# Tuning a minibinder against an Hsp20 protein

The target is an Hsp20/alpha crystallin family protein from Halopiger, possibly a single domain of it, and the binder is a 64-residue miniprotein.

Target sequence: MSTVTTTAPTFPTQRTYDRSTGELTIAVDAFPASIDDATVAVGSSRLRIRIEHDGRVYDRTETPPRSDRAFTTDGKAVYNNGVLTVTVATTRRSR

Starting binder: NRIKKDKESPFALPGEEPIAIELTDDISDVLEMVLGKHKGKPLSDDIIDLVRFILEHALKRMAQ

Predicted starting complex, target first:
């Protein structure tokens, strides 16, 4: 009981980092949330995705996939047919 | 000289202030985002899996 915590059904999520382009993509099945229930914010070392719908909350913070890279502000986010797709580019940190 | 490590916050420092990304709703933008930089190149299995995930989850909503 106290050692097993069952969470509510999660938002299915696919995370993909494309080493050839340096882009991180996160796709989230957020149905039946609406586009207005979602917020995506990016800084150089953090990407935050938050979806809040009908008392259920998805709140995820990602860091750059590689320690020598930082997120850029050239991200895009699309919400269509219940799926939120977020792509954020990374760039190599200056030496 | 009292600079100590504090608990890091995702948005704590001025140079790291987050910028909100505006959401759009056009499916063609999704395909361009995922596939646009791969024109003329073989797609990796990871990218194929990503596209499959997106389409499978979006299409099941069209069936309802």
């Amino acid at each position: 009981m106290s050692t097993v915590t069952t969470t509510a059904p999660t938002f299915p999520t696919q995370r993909t980092y494309d080493r050839s382009t340096g882009e991180l993509t996160i796709a989230v099945d957020a149905f039946p949330a609406s586009i207005d229930d979602a917020t995506v914010a990016v800084g150089s070392s953090r990407l935050r995705i938050r979806i809040e719908h009908d008392g259920r909350v998805y709140d995820r913070t990602e860091t750059p996939p590689r320690s020598d890279r930082a997120f850029t502000t050239d991200g895009k986010a699309v919400y269509n047919n219940g799926v939120l797709t977020v792509t954020v580019a990374t760039t190599r940190r200056s030496r | 000289n009292r600079i100590k490590k504090d608990k890091e916050s995702p948005f704590a420092l001025p140079g790291e202030e987050p910028i909100a990304i505006e959401l759009t709703d056009d499916i063609s933008d999704v395909l361009e985002m995922v596939l646009g930089k791969h024109k003329g190149k073989p797609l990796s299995d990871d990218i194929i899996d990503l596209v499959r995930f997106i389409l499978e989850h979006a299409l099941k909503r069209m069936a309802q």

The site consists mostly of β-strands. An extended binder loop pairs its backbone with target V40, V42, A77 and Y79. Binder helix 1 lies over target V78 and T85, while helix 2 runs from target D18 past T25 and A27 to D29 and F31.

All structures and outcomes here come from computation, not from experiment. Each variant is built on the best design so far, called the template, and compared with it. Mutations are always in the binder.

## 1. L50W

Binder L50, in helix 2, rests against target T25. Replacing it with tryptophan is predicted to be deleterious. The variant cannot be placed reliably on the target, so its contacts are unknown, but the indole may be too large to fit between helix and sheet.

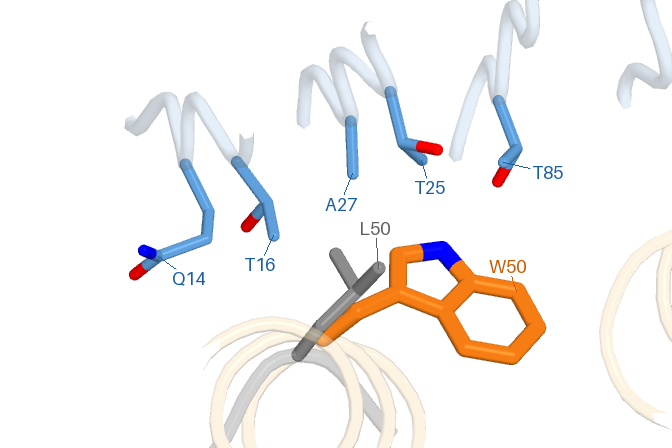
L50W near target Q14, T16 and T25, with the old side chain in gray, the new one in orange and target residues in blue. The close-ups each come from a single predicted structure, whose polar contacts are dashed; the text goes by what most predictions agree on, which may be fewer bonds.

## 2. H57N

Further along helix 2, H57 contacts target P12 and hydrogen-bonds to D29. Asparagine here is predicted to be neutral, and the template stays. The shorter side chain only grazes target D29, N81 and V83, which suggests that the histidine's hydrogen bond is dispensable.

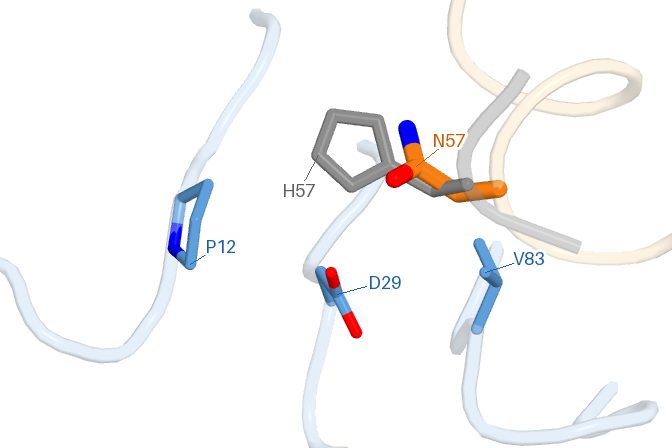
H57N beside target P12, D29 and V83.

## 3. E8T

E8 sits in the binder's N-terminal loop, without a lasting target contact. Threonine leaves predicted affinity about where it was. It finds no partner either, which probably explains the indifference.

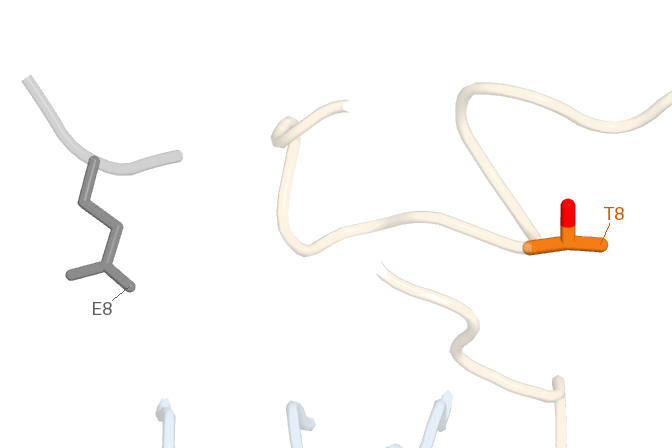
E8T, with the old binder overlaid on the new pose and no target residue close enough to draw.

## 4. I27L and I54R

I27 in helix 1 touches target N80, and I54 in helix 2 covers target A27. The double mutant scores below the template and yields no trustworthy pose. Burying arginine's charge against a small nonpolar alanine is a plausible cause, though neither mutation is tested alone.

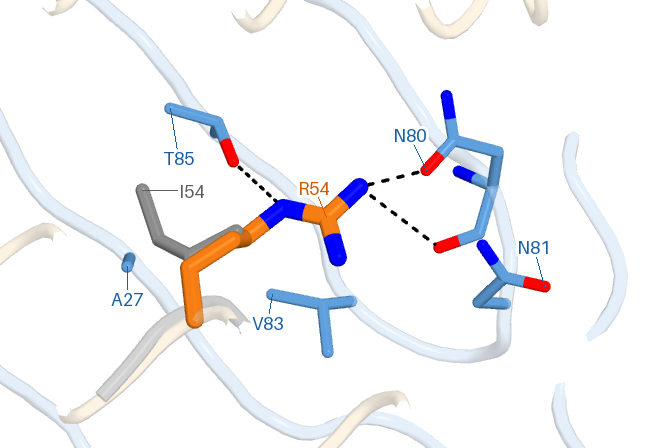
I54R among target A27, N80, N81, V83 and T85.

## 5. R61H

Near the end of helix 2, R61 forms a salt bridge with target D29 and leans on F31. Histidine is predicted to boost binding, and this variant becomes the template.

H61 hydrogen-bonds to target D29, keeps F31 and adds contacts with N81 and G82. Binder Q64 also settles against target F31. A compact ring seems to suit this corner, with the closer packing outweighing the lost salt bridge.

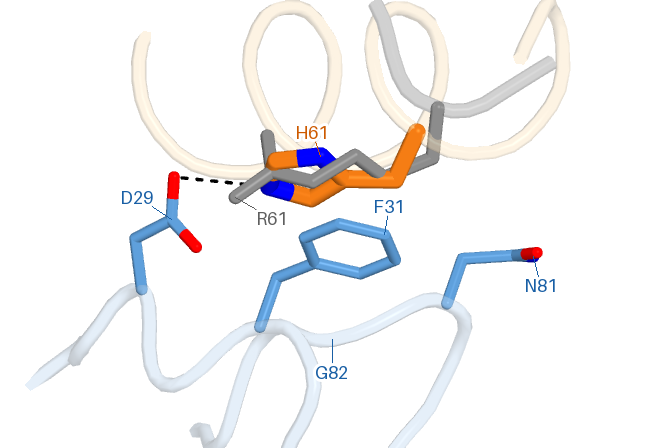
R61H with target D29, F31, N81 and G82.

## 6. I47M

I47, in helix 2, lies against target D18. With methionine, the variant scores level with the template and is not kept. M47 touches the same aspartate, so its extra reach apparently adds little.

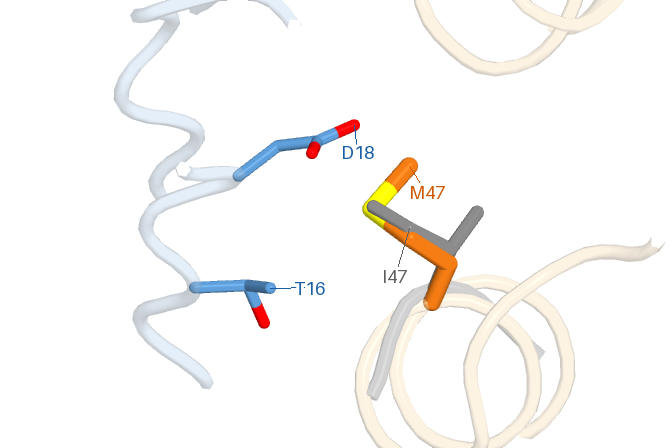
I47M next to target T16 and D18.

## 7. I47A and H61R

This pair trims binder I47, which contacts target D18, and restores arginine in place of H61, which meets target D29, F31, N81 and G82. Predicted affinity is lower.

A47 has no lasting contact. R61 regains its salt bridge but gives up target N81 and G82, while binder M62 and Q64 lose their hold on N81 and F31, respectively. Variant 5 suggests that the reversal is costly, and the alanine's share is unknown.

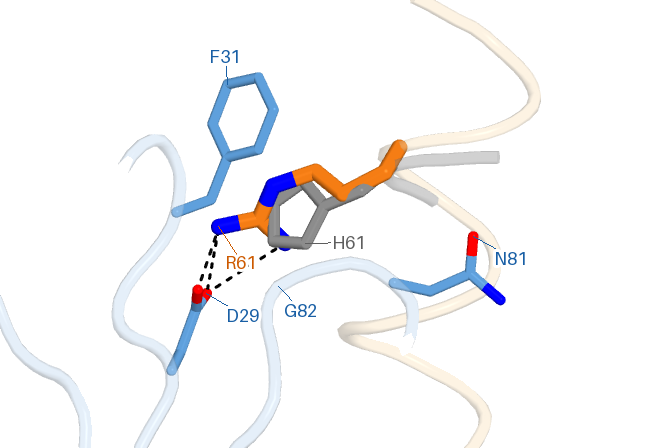
H61R with target D29, F31, N81 and G82.

## 8. L13I and E22K

In the binder's loop, L13 brushes target R46 and E22 brushes target A77. Together the mutations are expected to make little difference, and neither is kept. Both new residues remain only lightly in contact. Binder E16 loses its hydrogen bond to target S45 at no evident cost.

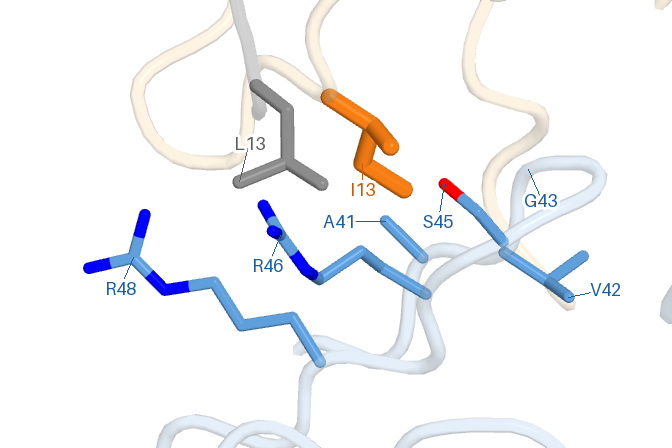
L13I near target G43, S45 and R46.

## 9. V34H and H61N

V34 in helix 1 just reaches target T85, while H61 bonds to target D29 and nestles by F31 and N81. The combination is predicted to be neutral, so the template is unchanged.

H34 now contacts target T25. N61 retains D29 and F31 and hydrogen-bonds to the backbone of N81, so it may be a fair substitute for histidine. Any gains could be offset by contacts lost between binder E16, M33 and K37 and target S45, T85 and E23, respectively.

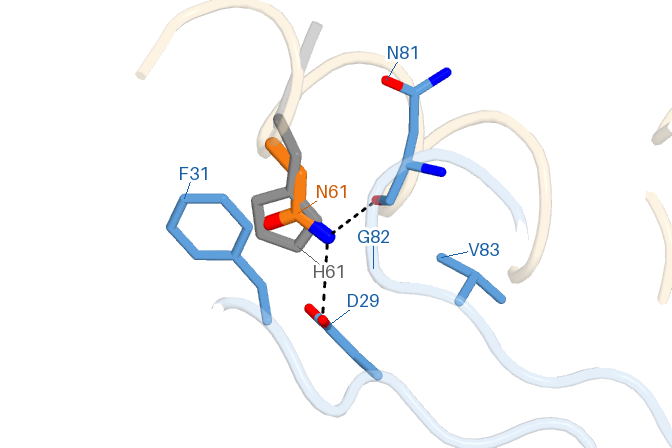
H61N surrounded by target D29, F31, N81, G82 and V83.

## 10. F11L and K41I

Binder F11 lies on target A41 and R48, and K41, between the helices, skims target S20. The variant scores about the same as the template. L11 keeps A41 but loses R48, and I41 has no stable partner, so the aromatic ring does not appear essential.

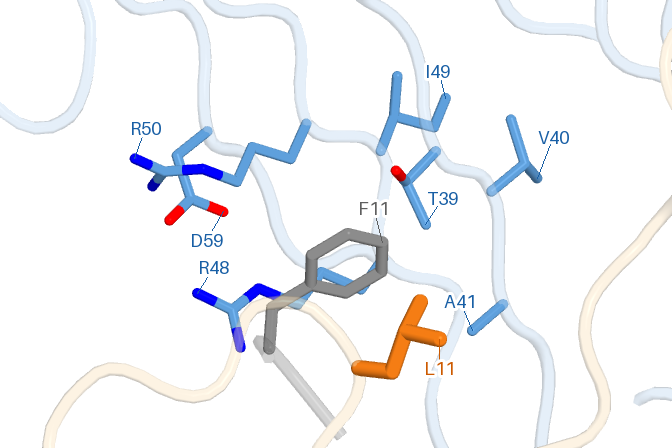
F11L near target T39, A41 and R48.

## 11. A20V and K41L

Binder A20 makes glancing contact with target V40 and A41, as K41 does with target S20. Predicted binding hardly changes. V20 stays at the fringe and L41 makes no lasting contact, so the added hydrophobic surface probably goes unused.

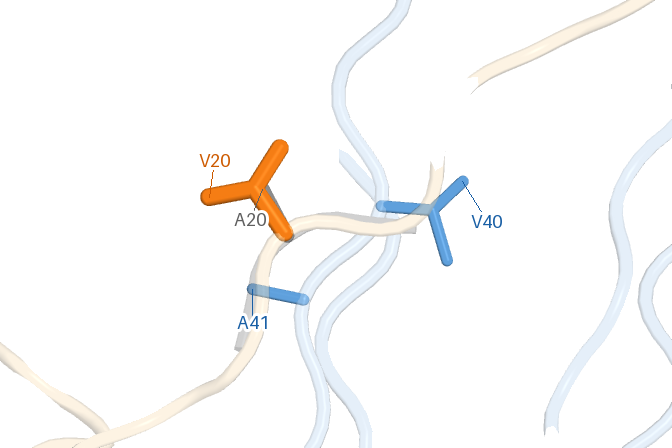
A20V alongside target V40 and A41.

## 12. K4R and P10E

In the N-terminal loop, K4 has no regular partner and P10 only grazes target R48. The pair is expected neither to help nor to hurt. Neither new residue holds on to the target, consistent with a loosely attached tail.

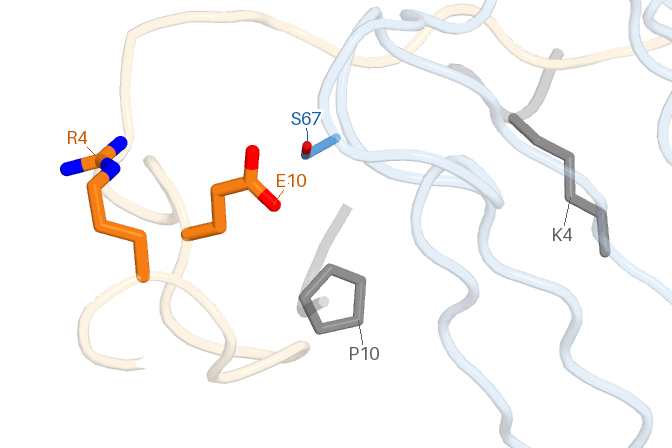
P10E and K4R with target S67, the old binder overlaid on the new pose.

## 13. L50E

In the current template, binder L50 sits on target T16 and T25. Glutamate is predicted to diminish binding. It touches the same threonines, so the likely problem is the cost of stripping water from a carboxylate with no positive partner. Taken with L50W, this points to a need for a medium-sized nonpolar side chain. New packing by binder E16 on target S45 and R46 does not compensate.

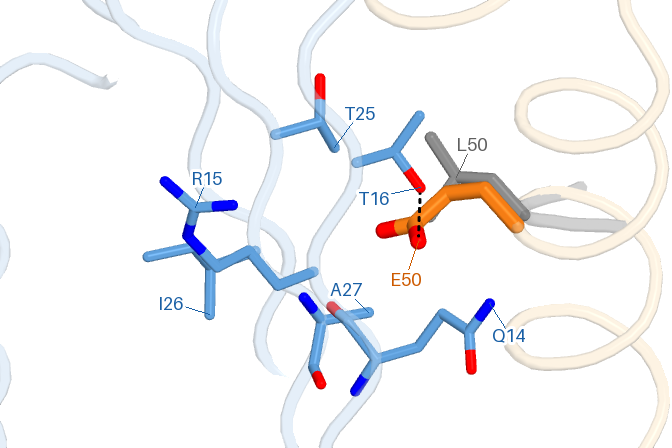
L50E facing target Q14, T16, T25 and A27.

## 14. P18F

Binder P18 lightly touches target A41, V42 and G43. Phenylalanine is predicted to be neutral and is not carried forward. Its ring settles on target V42, G43 and R46, while binder Q64 leaves target F31, so gain and loss may cancel.

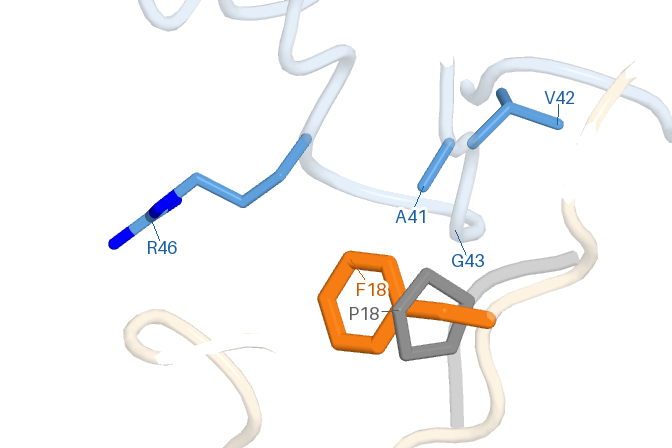
P18F by target A41, V42, G43 and R46.

## 15. D6N

D6 is another binder tail residue without a stable contact. Predicted affinity holds steady with asparagine. N6 is equally unengaged, so the charge here probably matters little.

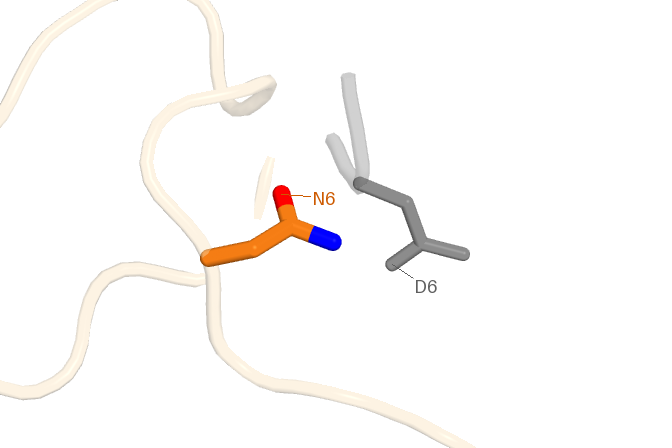
D6N, with the old binder overlaid on the new pose and no target residue within drawing range.

## 16. I47L

Binder I47, which rests on target D18, becomes its isomer leucine. The variant scores on a par with the template, which is retained. The leucine only brushes target T16 and D18, and elsewhere binder F11 gains a contact with the target's own L47. As with methionine, the exact shape at this position seems unimportant.

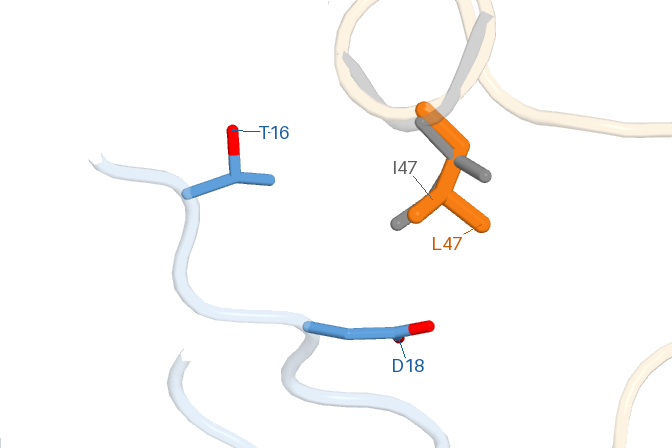
I47L next to target T16 and D18.

## 17. E16A and I19V

Binder E16 hydrogen-bonds to target S44 and S45. Binder I19 pairs its backbone with target V42 and touches T73. Predicted affinity is far higher with these mutations, and both join the template.

The pose shifts as the loop slides along the target by two residues. Binder E17 now pairs with target V42, and V19 takes over from I21 in pairing with target V40. Binder I21 moves into the hydrophobic patch of target I35, V40, A77 and L84, which binder L23 occupied at the start. Meanwhile, A16 contacts target V42, V19 contacts V40, V42 and K76, and L13 reaches R48.

Removing the glutamate's polar anchor may free the loop, and valine, which favors β-strands, may suit the new register. Because the mutations arrive together, neither can take the credit alone.

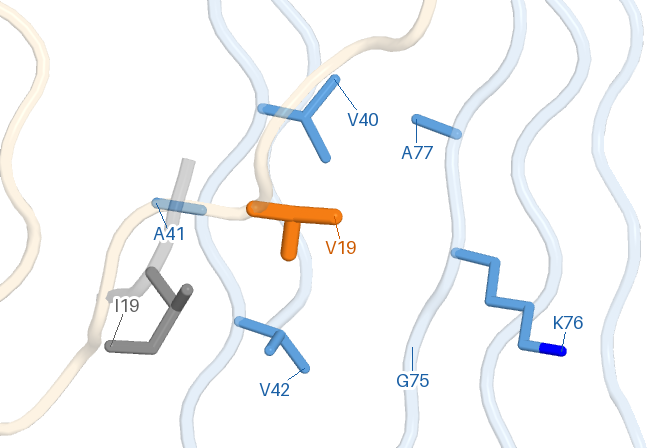
I19V with target V40, V42 and K76, the old binder overlaid on the new pose.

## What this target wants from a binder

The best design carries E16A, I19V and R61H. It scores far above the start, and its interface is modelled with confidence.

Final binder: NRIKKDKESPFALPGAEPVAIELTDDISDVLEMVLGKHKGKPLSDDIIDLVRFILEHALKHMAQ

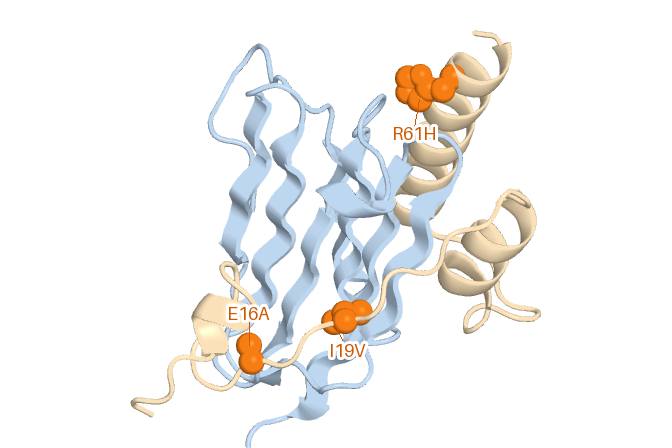
The final complex, with the target in pale blue, the binder in pale orange and the side chains that differ from the start as orange spheres.

The predictions favor an extended segment whose backbone, at binder positions 17, 19, 22 and 24, pairs with target V42, V40, A77 and Y79. Small to medium nonpolar side chains at 16, 19 and 21 cover the adjacent hydrophobic surface, and the register of this segment appears to matter greatly.

On the helices, the favored design puts nonpolar V30 and M33 over target V78 and T85, and L50, F53 and I54 over the surface around target Q14, T25 and A27. Binder position 47 accepts isoleucine, leucine or methionine. Polar binder residues meet the target's acids: K37 with E23, H38 with D18, and H57, K60 and H61 with D29. At 61, the predictions prefer a compact hydrogen-bonding side chain that also reaches target F31 and N81.

They argue against great bulk or negative charge at binder position 50, arginine at 61 and, less certainly, arginine at 54. The substitutions tried in the N-terminal tail and at position 41 offer no predicted gain.